# An antibody Fv against a YjgF-like protein

## The covered surface

The binder, an antibody Fv, covered a patch of a YjgF-like protein made of loops and an adjoining helix. Glutamates dominated this surface, interspersed with basic and small nonpolar side chains.

Target sequence: MSLAPVHTADAPAAVGPYSQAIKTDSLVFLSGCIPLVPATMKVIEGGIEEQTEQAFRNFQAVLKESGCQLTDVAKTTVFLQSLGDFAAVNAIYSRVFGDHKPARSCVEVAKLPLGVLFEIEGIAVLPKKA

Starting VH and VL: VH: QVQLKESGPGLVAPSQSLSITCTVSGFSLTNYVVNWVRQPPGKGLEWLGMIRSDGDTYYNSALKSRLSISKDNSKSQVFLKMNSLHTDDTARYYCARSRLTVMAYWGQGTTLTVSS VL: DIQMTQSPASLSASVGETVTITCRASGNIRKYLAWYQQKQGKSPQLLVYYADDLADGVPSRFSGSGSGTQYSLKINSLQPEDFGSYYCQHHYTPPFTFGGGTKLEIK

Numbering is sequential along each chain. All structures and effects on binding were computed, and none was measured. Each variant was made from, and compared with, the best design up to that point, called the template.

## The light chain across helix and loops

The first edit, VL Y49M, replaced a framework tyrosine that hydrogen-bonded to target E53. With it in place, the target was predicted to be engaged better than by the starting design. The methionine only grazed target R57, but VH Y32 came to rest against target E50, and VH R52 against target E45. The flexible side chain may have let the heavy chain settle more closely. This variant became the template.

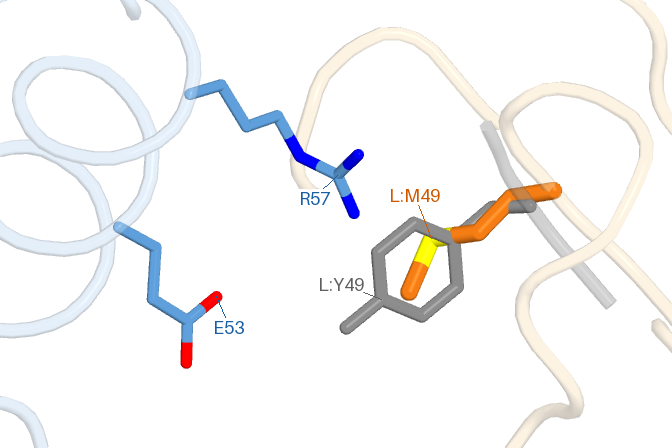
VL Y49M beside target E53 and R57, with the old side chain gray, the new one orange and target residues blue. In every panel, a dashed line is a polar contact in that particular model; the description keeps to bonds found in a majority of the models.

VL Y32W/Y50V changed a tyrosine that brushed target V37, P38 and A39, and another that lay against target R57. The pair was notable for severely impairing predicted binding. No reliable pose emerged, so crowding by tryptophan and loss of the ring beside the arginine were both possible causes.

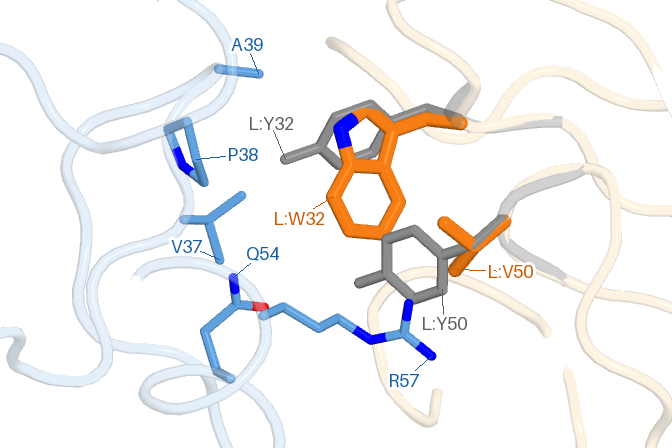
VL Y32W/Y50V, overlaid on the template's pose, with target V37, P38, A39, Q54 and R57.

VL Y92N replaced a CDR-L3 tyrosine that rested on target A39. For predicted binding, it was highly detrimental. The complex could not be modelled with confidence; a short, polar amide was perhaps poor cover for the alanine's methyl group.

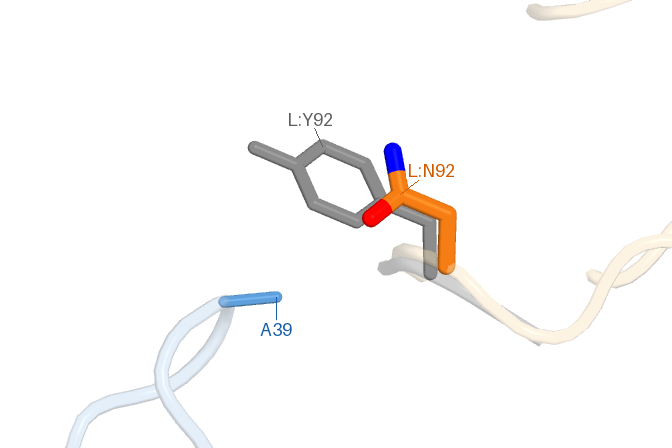
VL Y92N and target A39.

## CDR-H2 between two charges

VH R52Y removed an arginine that formed a salt bridge with target E45 but lay near the like charge of target K42. Carrying it, the binder formed a predicted interaction that roughly matched the template's. The tyrosine packed against both residues, and target K42 gained a salt bridge with VH D54 while losing its hydrogen bond with VH Y58. Gains and losses apparently cancelled, and the edit was not kept.

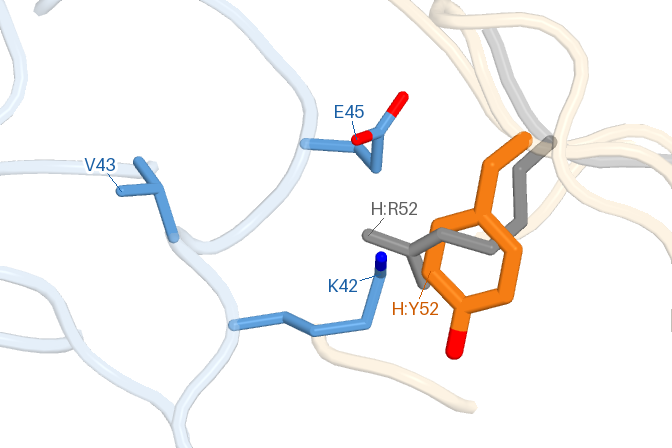
VH R52Y with target K42, V43 and E45.

## CDR-L1 and the N-terminal loop

VL R30L/Y50D replaced an arginine that lay on target A9 and paired with target D10, along with the tyrosine against target R57. So edited, the binder was expected to bind far less strongly. No dependable pose was available to show whether the aspartate could reach target R57.

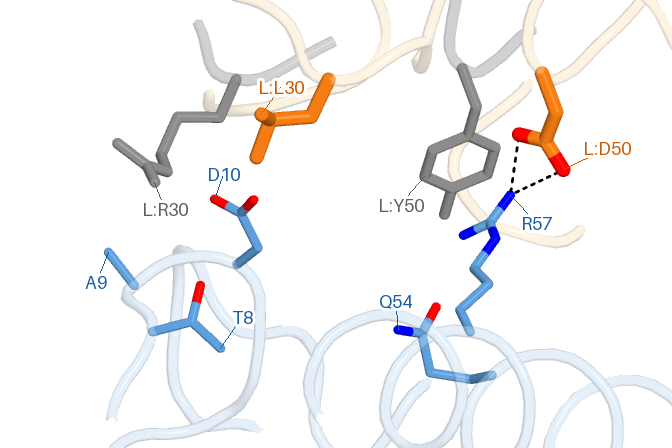
VL R30L/Y50D with target T8, A9, D10, Q54 and R57.

VL R30S shortened the same arginine, the partner of target A9 and D10. With serine in place, the target was predicted to be engaged less well than by the template. Only a glancing contact with target D10 remained, suggesting that both reach and positive charge mattered.

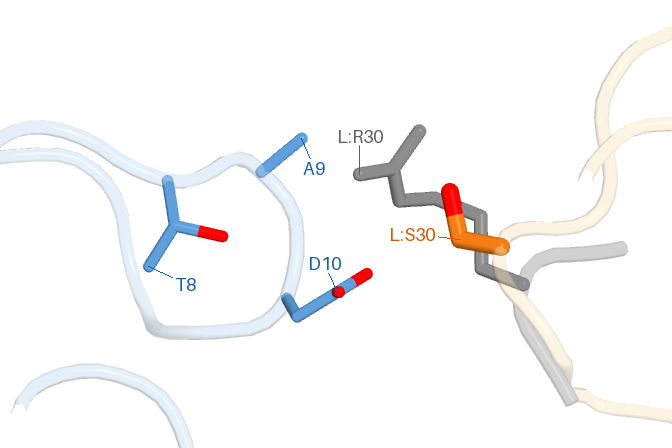
VL R30S with target T8, A9 and D10.

VL R30L was then tried alone at this site. It too merited attention, for it greatly impaired predicted binding. Leucine still packed on target A9 but could not pair with D10. VL Y32 gained contact with target P38 and VL Y50 a hydrogen bond to target Q54, while VH R99 lost its salt bridge with target E50. Nonpolar packing apparently could not replace the ion pairs, and this edit alone could account for the earlier R30L/Y50D result.

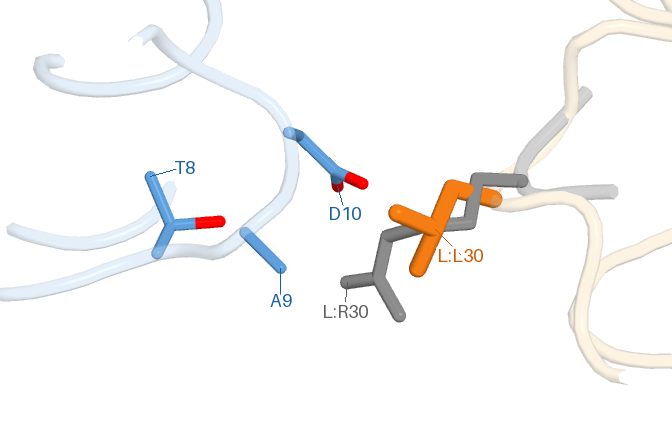
VL R30L with target T8, A9 and D10.

## The heavy chain along the acidic stretch

VH L100P altered the CDR-H3 leucine that nestled against target I44, E50 and E53. In terms of computed binding, it was severely detrimental. No trustworthy pose resulted. Proline has less reach and constrains the backbone, so it may have both vacated this site and bent the loop.

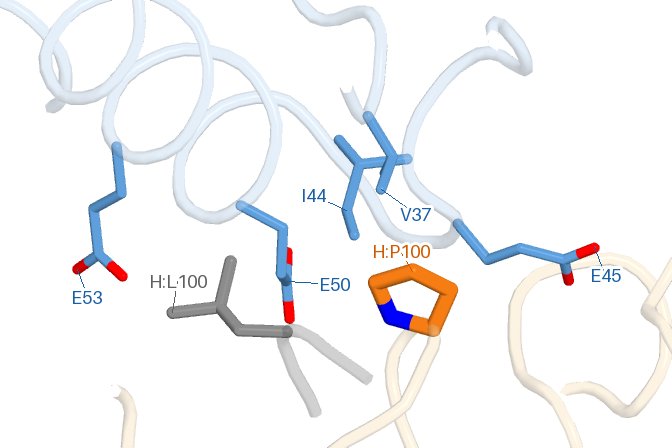
VH L100P, overlaid on the template's pose, with target V37, I44, E45, E50 and E53.

VH N31R with VL Y50E changed an asparagine whose backbone hydrogen-bonded to that of target G46, and the tyrosine against target R57. Carrying both, the binder formed a far weaker predicted interaction than the template. Yet the backbone bond survived, and the glutamate both packed and formed a salt bridge with target R57. These contacts did not explain the loss, and neither edit was tested alone.

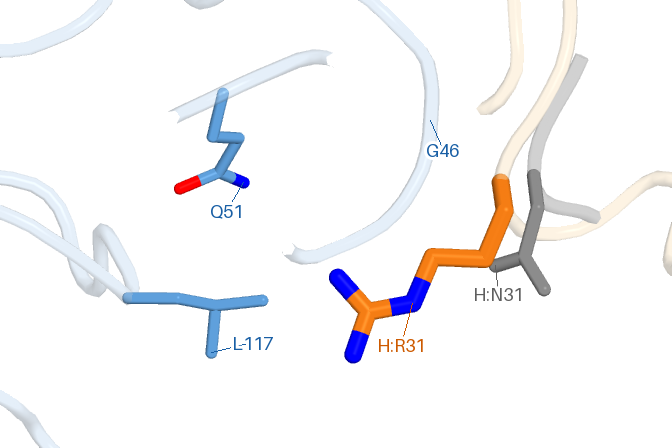
VH N31R with target G46, Q51 and L117.

VH S98E changed a CDR-H3 serine that had no steady contact with the target. Once so edited, the binder was expected to bind more strongly. The glutamate made no steady contact either; elsewhere, VL Y32 settled on target A39 and VH Y58 lost its hydrogen bond to target K42. Any benefit was probably indirect, perhaps through the shape of the loop. This variant became the template.

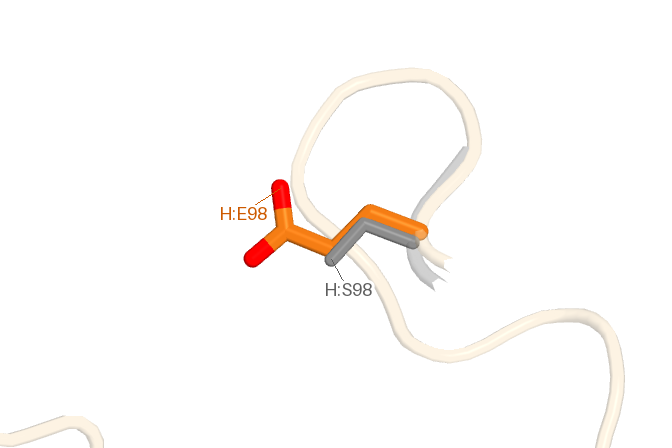
VH S98E, with no target residue close enough to be drawn.

VH S53R/L100H replaced a serine that hydrogen-bonded to target E45, including through backbone, and the leucine against target I44, E50 and E53. With these in place, predicted engagement was far worse than the template's. The arginine merely packed on target E45, which also lost its salt bridge with VH R52 and now lay near the like charge of VH E98. Histidine hydrogen-bonded to target E53 but no longer touched I44. Disturbed bonding around target E45, lost nonpolar packing, or both may have been responsible.

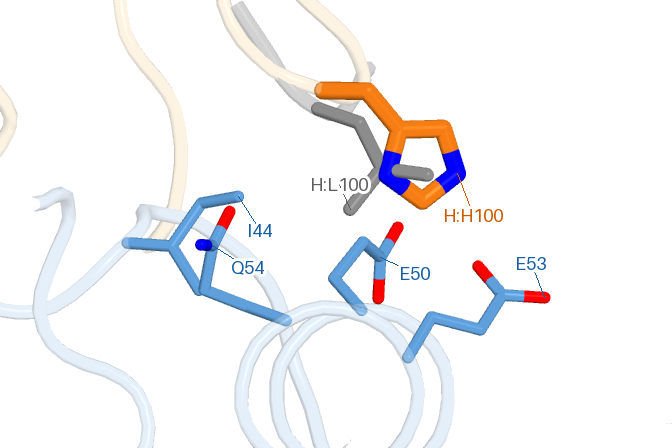
VH L100H with target I44, E50, E53 and Q54.

## The loop from V37 to K42

VH R52Y with VL Y92K changed the arginine between target K42 and E45 and the tyrosine on target A39. The pair was of interest because it left predicted binding about where it was. The new tyrosine again packed on target K42 and E45, while lysine skimmed target A39 and T40. A ring at VL 92 thus seemed dispensable here, perhaps because lysine's long aliphatic stem offered cover that asparagine had not. The template was unchanged.

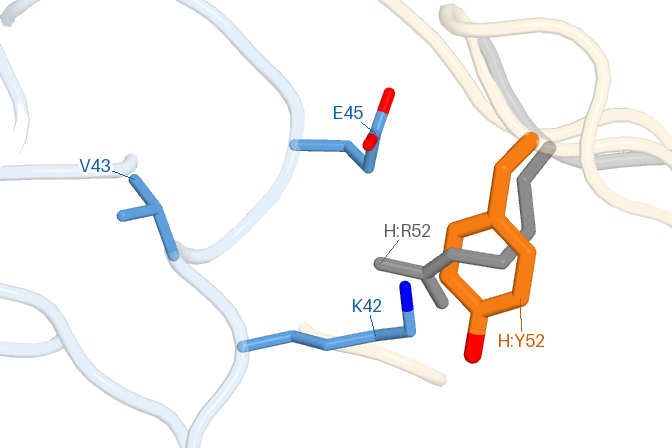
VH R52Y with target K42, V43 and E45.

VL Y32F/Y50L replaced the tyrosines resting on target A39 and R57. For modelled binding, the combination was very detrimental. Phenylalanine only brushed target P38, leucine still lay against target R57, and VH S53 lost its backbone hydrogen bond to target E45. The Fv may have shifted, though neither edit could be singled out.

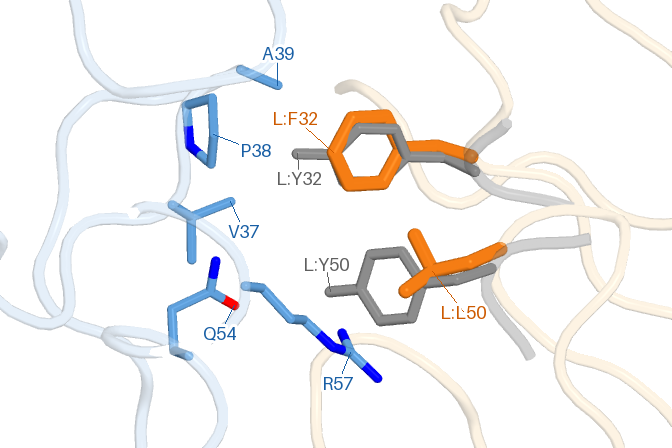
VL Y32F/Y50L with target V37, P38, A39, Q54 and R57.

## The site beside target D10

VL R30D reversed the charge of the arginine that met target A9 and D10. Carrying it, the binder formed a weaker predicted interaction than the template. Aspartate scarcely reached target D10. VH Y58 regained its bond to target K42, but VH S53 lost its backbone bond to target E45 and VL T93 left target A39. Loss of the salt bridge was the likeliest cause.

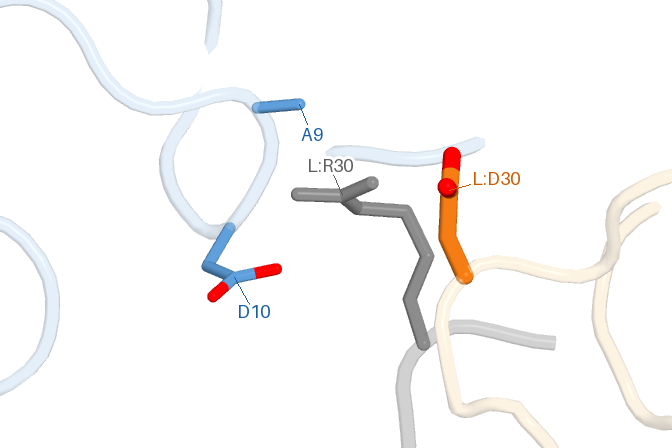
VL R30D with target A9 and D10.

VL R30F put an aromatic ring in place of that arginine. With this edit, the binder was expected to bind far less strongly. Phenylalanine found no steady contact, and, like leucine, seemed ill suited to a site beside a carboxylate.

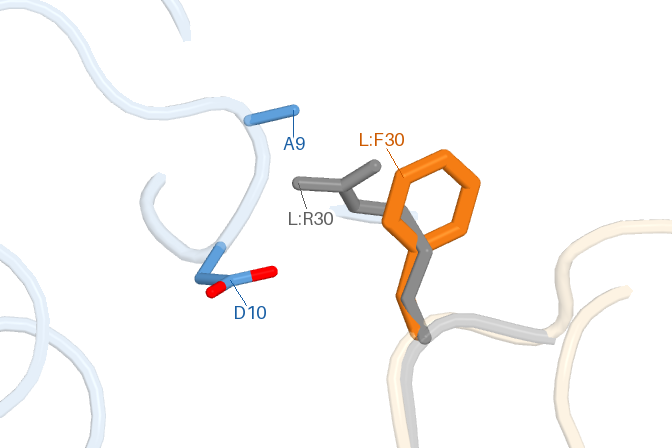
VL R30F with target A9 and D10.

VL R30N substituted a neutral amide for the same partner of target A9 and D10. With it in place, the target was predicted to be engaged worse than by the template. Asparagine hydrogen-bonded to target D10, but this apparently fell short of arginine's ion pair and packing.

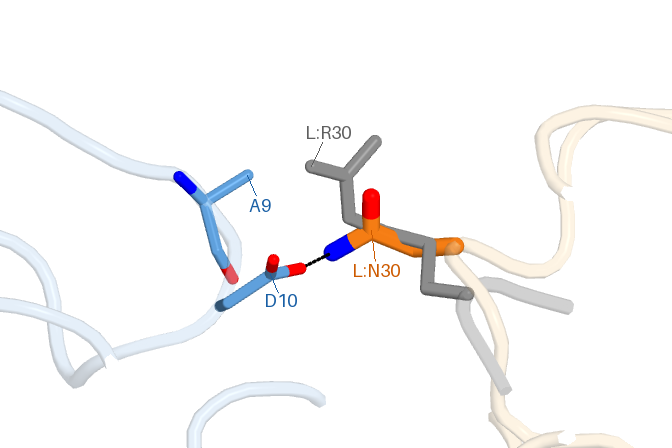
VL R30N with target A9 and D10.

## CDR-H1 and target E45

VH V33S with VL F96W changed a valine that packed on target E45 and a phenylalanine with no steady target contact. The pair deserved notice because it improved predicted binding. Serine hydrogen-bonded to target E45, including through backbone, while tryptophan made no steady contact. VH S53 gained packing on target E45 and VH R99 on target E50, although VH E98 lay close to the like charge of target E45. A hydroxyl plausibly suited the carboxylate better than valine had, but an indirect contribution from tryptophan could not be excluded. Both edits were kept.

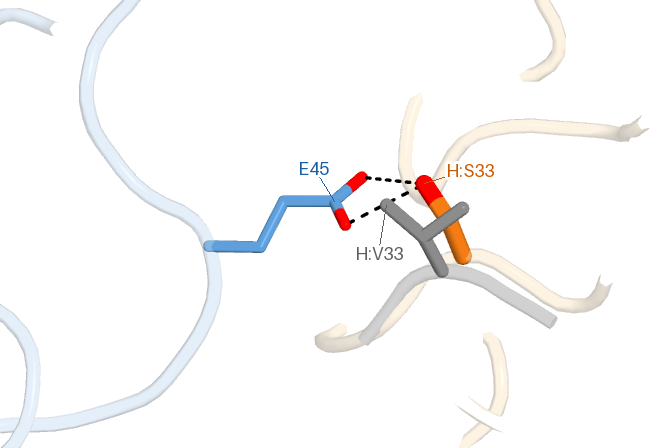
VH V33S and target E45.

## The assembled interface

The best design carried VH V33S/S98E and VL Y49M/F96W. Its interface was modelled with confidence, and its predicted binding was far better than that of the starting design.

Final VH and VL: VH: QVQLKESGPGLVAPSQSLSITCTVSGFSLTNYSVNWVRQPPGKGLEWLGMIRSDGDTYYNSALKSRLSISKDNSKSQVFLKMNSLHTDDTARYYCARERLTVMAYWGQGTTLTVSS VL: DIQMTQSPASLSASVGETVTITCRASGNIRKYLAWYQQKQGKSPQLLVMYADDLADGVPSRFSGSGSGTQYSLKINSLQPEDFGSYYCQHHYTPPWTFGGGTKLEIK

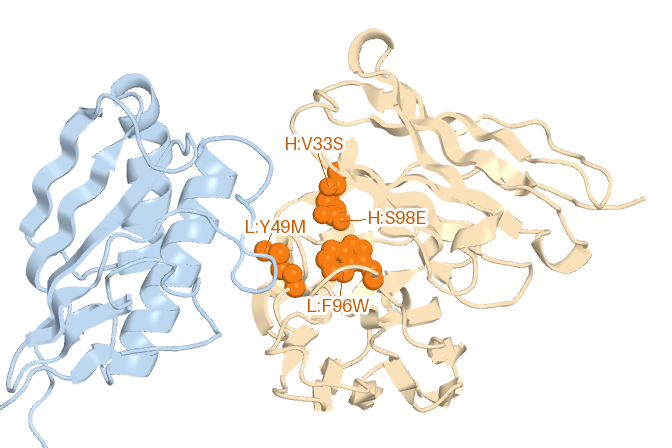
The final complex, with the target pale blue, the binder pale orange and side chains that differ from the start as orange spheres.

The predictions favored a binder that surrounded target E45 with hydrogen-bonding groups, here serines at VH 33 and 53, and met target G46 with the backbone of VH 31. Arginine and tyrosine served about equally at VH 52. In the best model, VH D56 paired with target K42, VH R99 with target E50 and E53, and VL D53 with target R57, though these residues were never varied. Leucine at VH 100 supplied nonpolar packing against target I44.

On the light chain, the clearest predicted preference was for arginine at VL 30, opposite target D10. The models also favored methionine over tyrosine at VL 49, and keeping the tyrosines at VL 32 and 50, although those were only changed alongside other edits. Tyrosine at VL 92 covered target A39, and lysine was tolerated there together with VH R52Y.

The predictions argued against replacing VL R30, especially with a hydrophobic residue, and against proline at VH 100 or asparagine at VL 92. A new salt bridge or hydrogen bond did not by itself ensure better predicted binding.